The binder covers a surface of the head-to-tail adaptor made up of strands, neighbouring loops and one side of a helix. The design begins as a 65-residue minibinder that meets this surface with two helices. All structures and outcomes are computed, and none has been tested experimentally.

Target sequence: MVAGASGPSQSAIDRAVHTLRRLAGWHIWPPRVDTIRELVPGDPAVLLPTKRLLEIESLSIDGAPRPVEDLVWDEDGVVYVPGLAPRRDGVPRVVEAVIRHGFDNPADIVGVALAIAGRSEQPQSSYAVGRISVGAPGTATPQSTEWRILDTYRLGPRP

Starting binder sequence: MLSKEEIVSIVSKAREEARKSIYETAMEVYRETGDEEAFNRVKEELRAEAAEKIRRLARAFREVR

Predicted structure:
Amino acid sequence: MVAGASGPSQSAIDRAVHTLRRLAGWHIWPPRVDTIRELVPGDPAVLLPTKRLLEIESLSIDGAPRPVEDLVWDEDGVVYVPGLAPRRDGVPRVVEAVIRHGFDNPADIVGVALAIAGRSEQPQSSYAVGRISVGAPGTATPQSTEWRILDTYRLGPRP
Amino acid sequence: MLSKEEIVSIVSKAREEARKSIYETAMEVYRETGDEEAFNRVKEELRAEAAEKIRRLARAFREVR
């Protein structure tokens, strides 16, 4: 019996997670508090970089705090900020927000991270066995079925 | 007359529908061509276009209080 390979190293998992977060455009999991600082046009519907917003702890526009109780928002990070309008001179406004966000246990994307990590530590097939391989599965990028899963976590278009 | 909650919902739904539609359109290009570079290029081009439309939608609610 050939001993099975152990699971991927933590460093491979960390790289896979980093790649998925970059491709998706946000943290994804687990829930955590992040400080967001972005330039926005100032339209009243502000879009925060998340798809699982759990709480807005604070929000300010150009350094001026807005009462959290006045905000209307949803899980997808769309926030209506009463009275907000673009500046007349066209200069973007700075939104700063402290939010708690992220999915608890998104098994499908976690599985994608592990699969990518495992592939990234396999020798390139053409290198490892001295045989001509069918493709080199050692990449740290998603395969086609994994892209379908990742796309469901990817932030929608943002202005 | 739209409530603030309805405004949030409209923008949120528009974003999600754009994400889905863009993915599906880009995947059709991939199925027809086998070209992964075209898949990624089409996807990113459509996302940029949709982002402008979402901005205009978000702006349209400036007058609601």
């Amino acid at each position: 019996m050939v001993a099975g390979a152990s699971g991927p190293s933590q460093s491979a998992i960390d790289r896979a997670v980093h790649t998925l977060r970059r491709l998706a455009g946000w943290h994804i999991w687990p829930p955590r508090v992040d400080t967001i600082r972005e330039l926005v046009p100032g339209d009243p519907a502000v879009l925060l970089p998340t798809k699982r917003l759990l709480e807005i702890e604070s929000l300010s526009i150009d350094g001026a705090p807005r009462p959290v109780e006045d905000l209307v928002w949803d899980e997808d990070g769309v926030v209506y900020v009463p009275g907000l309008a673009p500046r007349r001179d066209g200069v973007p406004r700075v939104v700063e927000a402290v939010i708690r966000h992220g999915f608890d246990n998104p098994a499908d994307i976690v599985g994608v991270a592990l699969a990518i990590a495992g592939r990234s530590e396999q020798p390139q097939s053409s290198y490892a066995v001295g045989r001509i391989s069918v493709g080199a599965p050692g990449t740290a990028t998603p395969q086609s079925t994994e892209w379908r899963i990742l796309d469901t976590y990817r932030l929608g278009p943002r202005p | 007359m739209l409530s603030k909650e309805e405004i949030v919902s409209i923008v949120s739904k528009a974003r999600e529908e754009a994400r889905k539609s863009i993915y599906e359109t880009a995947m059709e290009v991939y199925r027809e061509t086998g070209d992964e570079e075209a898949f990624n290029r089409v996807k990113e081009e459509l996302r940029a276009e949709a982002a402008e439309k979402i901005r205009r939608l978000a702006r349209a609610f400036r007058e609601v209080r």

Binder helix 1 runs across the target's strand residues V72, V78 and Y80, past D74 and K51, to the helical residues R148 and D151. Helix 2 follows the target's R154–P159 loop toward D43. Each mutant is made from, and compared with, the best design so far, called the parent. All mutations are in the binder.

Y23D replaces a helix 1 tyrosine that rests against target R148 and D151. The mutant is predicted to bind less readily and is dropped. The aspartate leaves R148 and brings a negative charge close to D151, which also loses its salt bridge with binder R19. Charge repulsion is a likely cause.

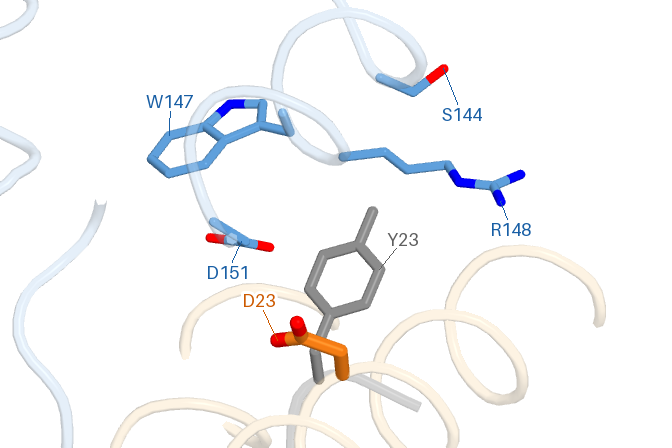
Y23D is shown near target R148 and D151, with the old side chain gray, the new one orange and target residues blue. In every panel, a dashed line is a polar contact in that particular model; the text counts only contacts that most of the models share.

R55L and R59Q remove two arginines from helix 2, the first touching target P41 and P159, the second forming a salt bridge with D43. According to the prediction, the mutant is worse at holding the target, and the parent stays. L55 still meets both prolines, but Q59 only grazes D43, which pairs with binder R62 instead. The loss of positive charge near D43 may matter, although either mutation could be responsible.

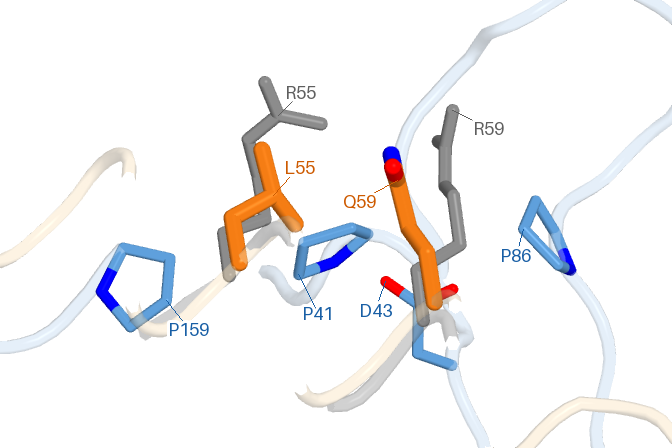
R55L and R59Q are shown with target P41, D43 and P159.

V8F alters a helix 1 valine seated on target V72, W73, D74 and V78, while R47D alters a helix 2 arginine that lies along R154 and hydrogen-bonds to the L155 backbone. The pair gives a large loss in predicted affinity and is discarded. The mutant cannot be placed reliably on the target. Phenylalanine may be too bulky for the valine's site, and aspartate cannot donate the backbone hydrogen bond.

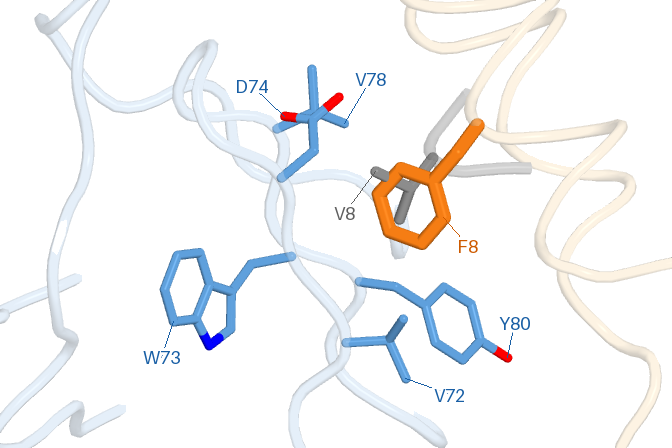
V8F is shown with target V72, W73, D74, V78 and Y80.

E16R reverses the charge of a helix 1 glutamate paired with target K51, and Y23L replaces the tyrosine beside R148 and D151. Here the mutations sharply lower predicted binding, and neither is kept. No dependable model of the complex emerges. Arginine would be expected to repel K51, though the leucine's share of the effect is unknown.

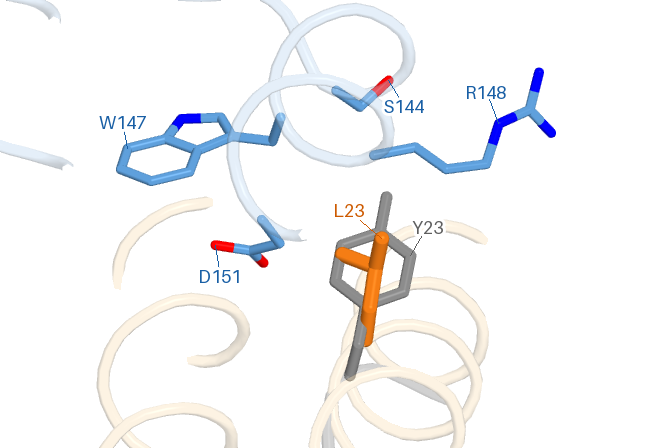
Y23L is shown with target S144, W147, R148 and D151.

K4P changes a lysine near the start of helix 1 that contacts target V72 and Y80, and E44Q changes a helix 2 glutamate that forms a salt bridge with R154. Predicted binding moves upward, and this mutant becomes the parent. P4 keeps the contacts with V72 and Y80, whereas Q44 makes no lasting contact. Proline is often tolerated in a helix's first turn, and its nonpolar ring may suit this patch. The two effects are not separated, but the salt bridge appears dispensable.

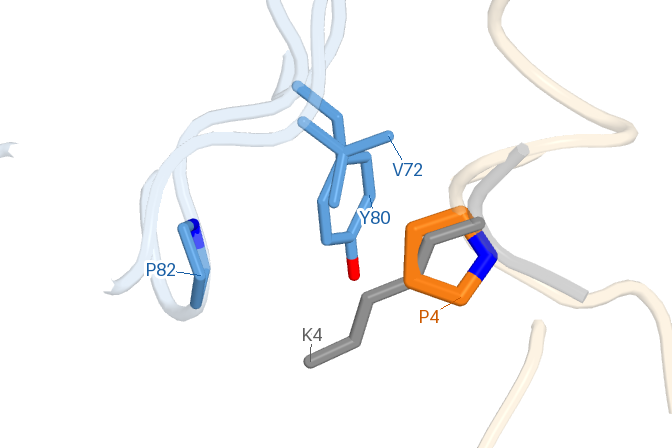
K4P is shown with target V72, Y80 and P82.

R19L replaces a helix 1 arginine that binds target D151 through both a salt bridge and a backbone hydrogen bond. It is combined with A51L, at a helix 2 position that only brushes P157–P159. The computed result is far worse than the parent, which is retained. The mutant's position on the target is uncertain. Leucine cannot make the polar bonds of R19, and added bulk at 51 might also crowd the loop.

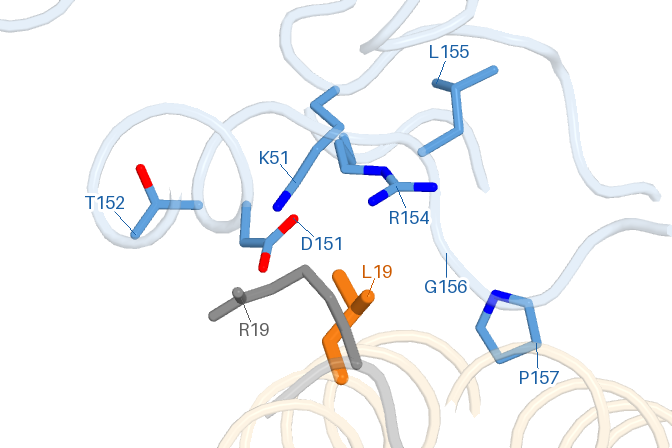
R19L is shown with target K51, D151 and R154–P157.

E16Q removes the charge that pairs with target K51 while preserving the side chain's size. The mutant is predicted to bind much less readily and is set aside. Q16 loses K51 and makes only marginal contact with D76, which gains a salt bridge with binder R15. Together with the earlier E16R mutant, this suggests that K51 needs an acidic partner, perhaps because binder R19 places another positive charge nearby.

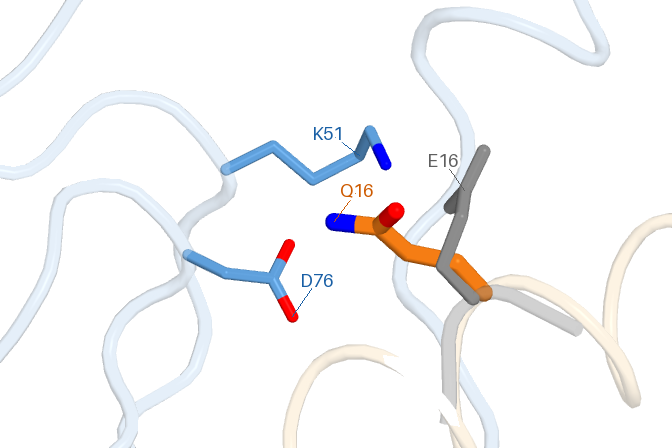
E16Q is shown with target K51 and D76.

S12I replaces a helix 1 serine hydrogen-bonded to target D74, and I54V shortens a helix 2 isoleucine lying against P157 and P159. The prediction makes this mutant far worse at holding the target, so the parent is unchanged. No reliable bound arrangement is found. A branched hydrocarbon in place of the hydroxyl could leave D74 without a partner, while valine could loosen the fit against the prolines.

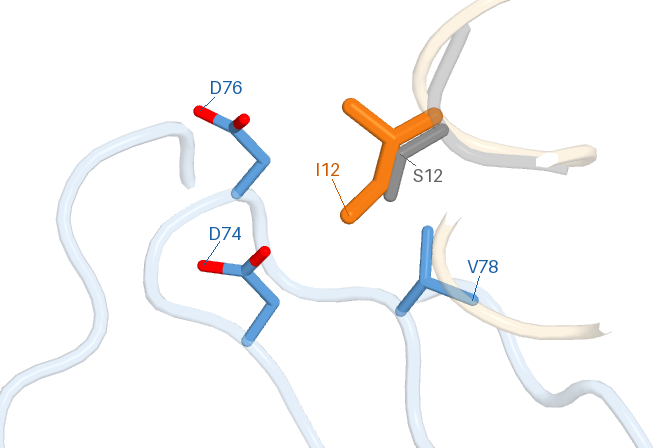
S12I is shown with target D74, D76 and V78.

R47H exchanges the arginine that, in the present parent, contacts target R154 and hydrogen-bonds to the backbone of L155 and G156. The result is a loss in predicted affinity, and the arginine stays. Histidine touches G156 and P157 but makes neither hydrogen bond. Those bonds appear to outweigh any relief from removing a positive charge beside R154.

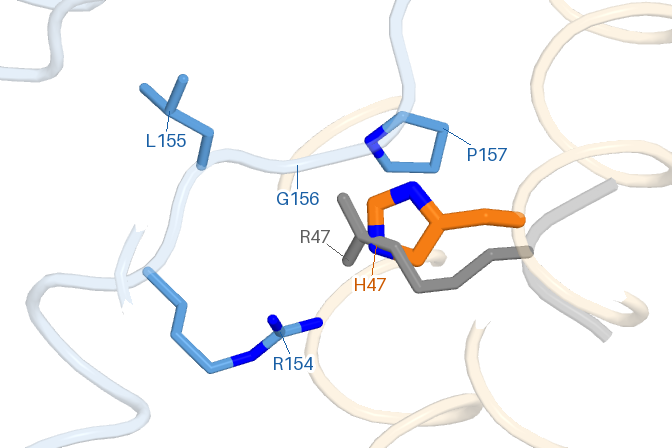
R47H is shown with target R154, L155, G156 and P157.

K13S changes a helix 1 lysine with no stable target contact, and Y23M changes the tyrosine against R148 and D151. Predicted binding holds about steady, and the parent is kept. S13 remains out of contact, M23 touches D151, and binder M27 now reaches S144 and R148. Position 23 therefore seems not to require an aromatic ring, at least when a long, uncharged side chain replaces it.

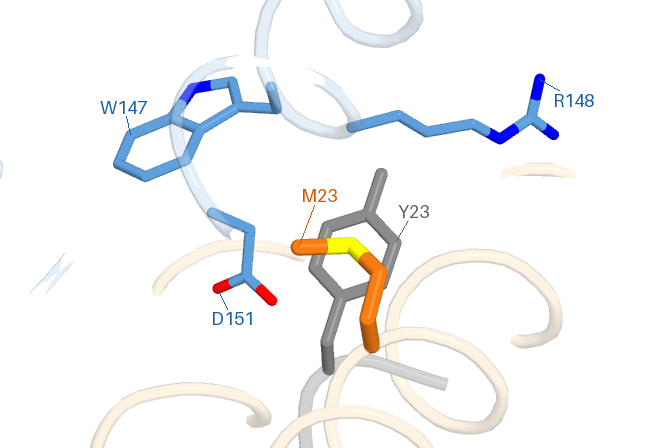
Y23M is shown with target W147, R148 and D151.

R19K and R47E alter the arginines that bond to target D151 and to the L155–G156 backbone, respectively. Modelled binding moves downward, and both are dropped. K19 hydrogen-bonds to the backbone of D151 and R154 but lacks the D151 salt bridge. E47 gains a salt bridge with R154 and gives up the backbone bonds. The new charge pair apparently fails to offset the combined losses.

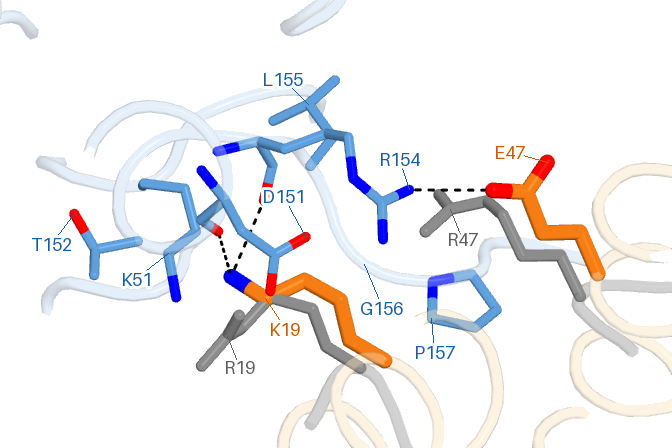
R19K and R47E are shown with target K51, D151 and R154–P157.

I22L swaps a helix 1 isoleucine, only lightly in touch with target P157, for its isomer. The prediction is far worse than for the parent, and the mutation is rejected. L22 makes no steady contact, which by itself explains little. However, binder R47 loses its contact with R154 and its bonds to L155 and G156, so I22 may act indirectly by holding the two helices in position.

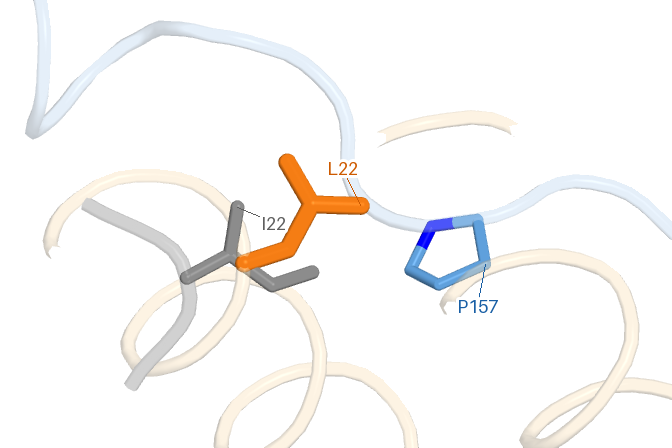
I22L is shown with target P157.

R19A truncates the arginine that engages the side chain and backbone of target D151. The mutant is expected to bind much less readily and is not carried forward. Alanine no longer holds any target residue, and the salt bridge between binder E16 and target K51 also disappears. This single mutation indicates that R19 supports a wider polar network, consistent with the earlier leucine and lysine mutants.

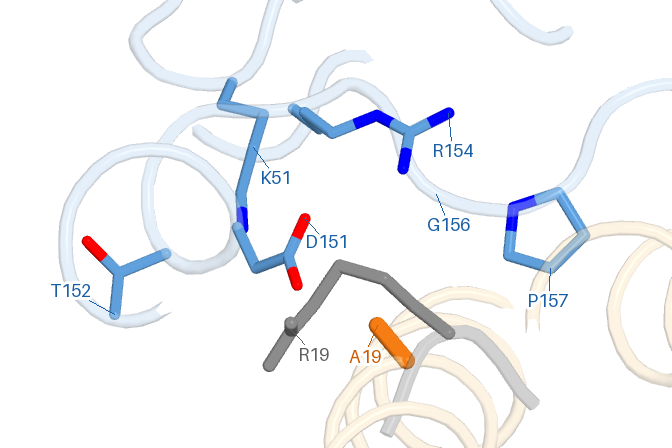
R19A is shown with target K51, D151, T152 and R154.

R15F replaces a helix 1 arginine that contacts target L47, G156 and P157 and hydrogen-bonds to the D76 backbone. R55Y replaces the arginine against P41 and P159. According to the prediction, the pair leaves the binder far worse at holding the target, and the parent stands. The complex cannot be modelled with confidence. Rigid rings may fit poorly where flexible arginines lay, and F15 cannot supply the hydrogen bond.

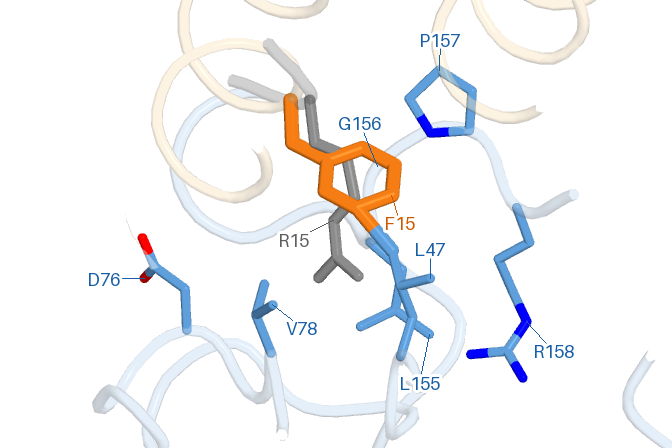
R15F is shown with target L47, D76, V78 and G156–R158.

R55F alone changes the arginine touching target P41 and P159. It gives a loss in predicted affinity and is discarded. Phenylalanine retains P41, but both it and binder I54 lose P159. The ring may disturb the fit at this end of the loop, although the earlier R55L mutant shows that keeping P159 is no guarantee.

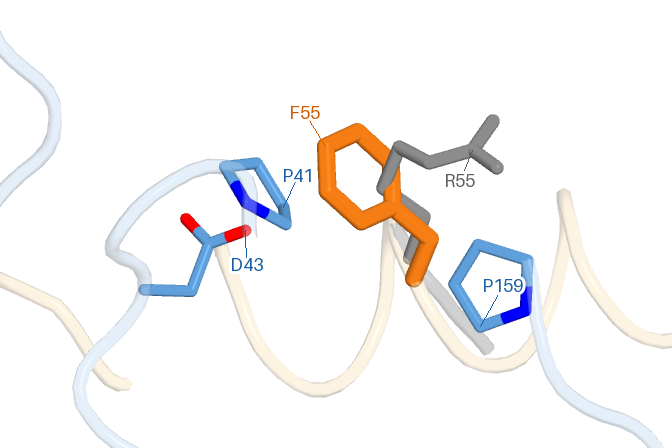
R55F is shown with target P41, D43 and P159.

A58L enlarges a helix 2 alanine that scarcely reaches target D43, P44 and A45. Here the mutation greatly raises predicted binding, and the mutant becomes the parent. Leucine settles against D43, A45, L47 and P159, while binder R15 shifts its hydrogen bond from the D76 backbone to that of G156. The likely explanation is that leucine fills a largely nonpolar hollow that alanine left open.

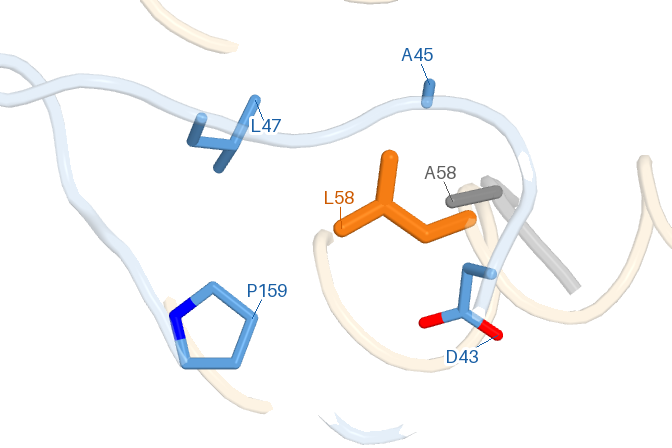
A58L is shown with target D43, A45, L47 and P159.

R47Q changes the arginine bonded to the target's L155–G156 backbone, and A50G removes a helix 2 methyl group resting on P157. Predicted binding shows essentially no movement, so the parent remains. Q47 preserves both backbone bonds, hydrogen-bonds to R154 and touches P157, which G50 only skims. Comparison with the histidine and acidic mutants suggests that backbone hydrogen bonding matters more at 47 than positive charge, although the two mutations could offset each other.

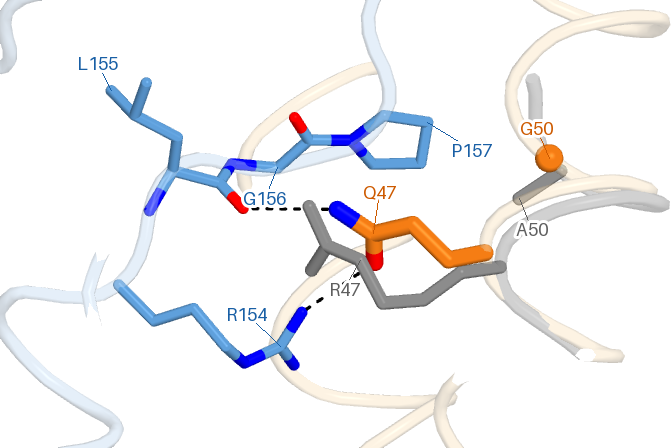
R47Q and A50G are shown with target R154, L155, G156 and P157.

The best design carries K4P, E44Q and A58L. It is predicted to bind far better than the starting design, and its interface is modelled with confidence.

Final binder sequence: MLSPEEIVSIVSKAREEARKSIYETAMEVYRETGDEEAFNRVKQELRAEAAEKIRRLLRAFREVR

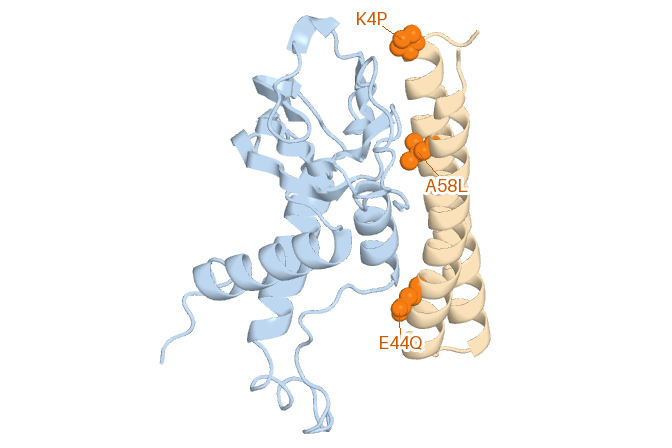
The final complex is shown with the target pale blue, the binder pale orange and the side chains that differ from the start as orange spheres.

Overall, the predictions favor nonpolar contacts at both ends of the interface, with specific polar bonds between them. The clearest gain comes from leucine at binder position 58, against target A45, L47 and P159. Compact residues at 4 and 8 appear to suit the strand surface around V72, although P4 is tested only alongside Q44. The polar centre favors an acid at 16 for target K51, arginine at 19 for D151, and a long hydrogen-bond donor at 47, such as arginine or glutamine, for the L155–G156 backbone. Binder I22 is best retained despite its minimal contact, and position 23 appears to accept tyrosine or methionine. Evidence for keeping V8, S12, R15 and I54 comes only from paired mutations. The predictions disfavor an acid at 23 beside target D151, an aromatic ring at 55, loss of the charge at 16 or 19, and giving up backbone hydrogen bonds at 47.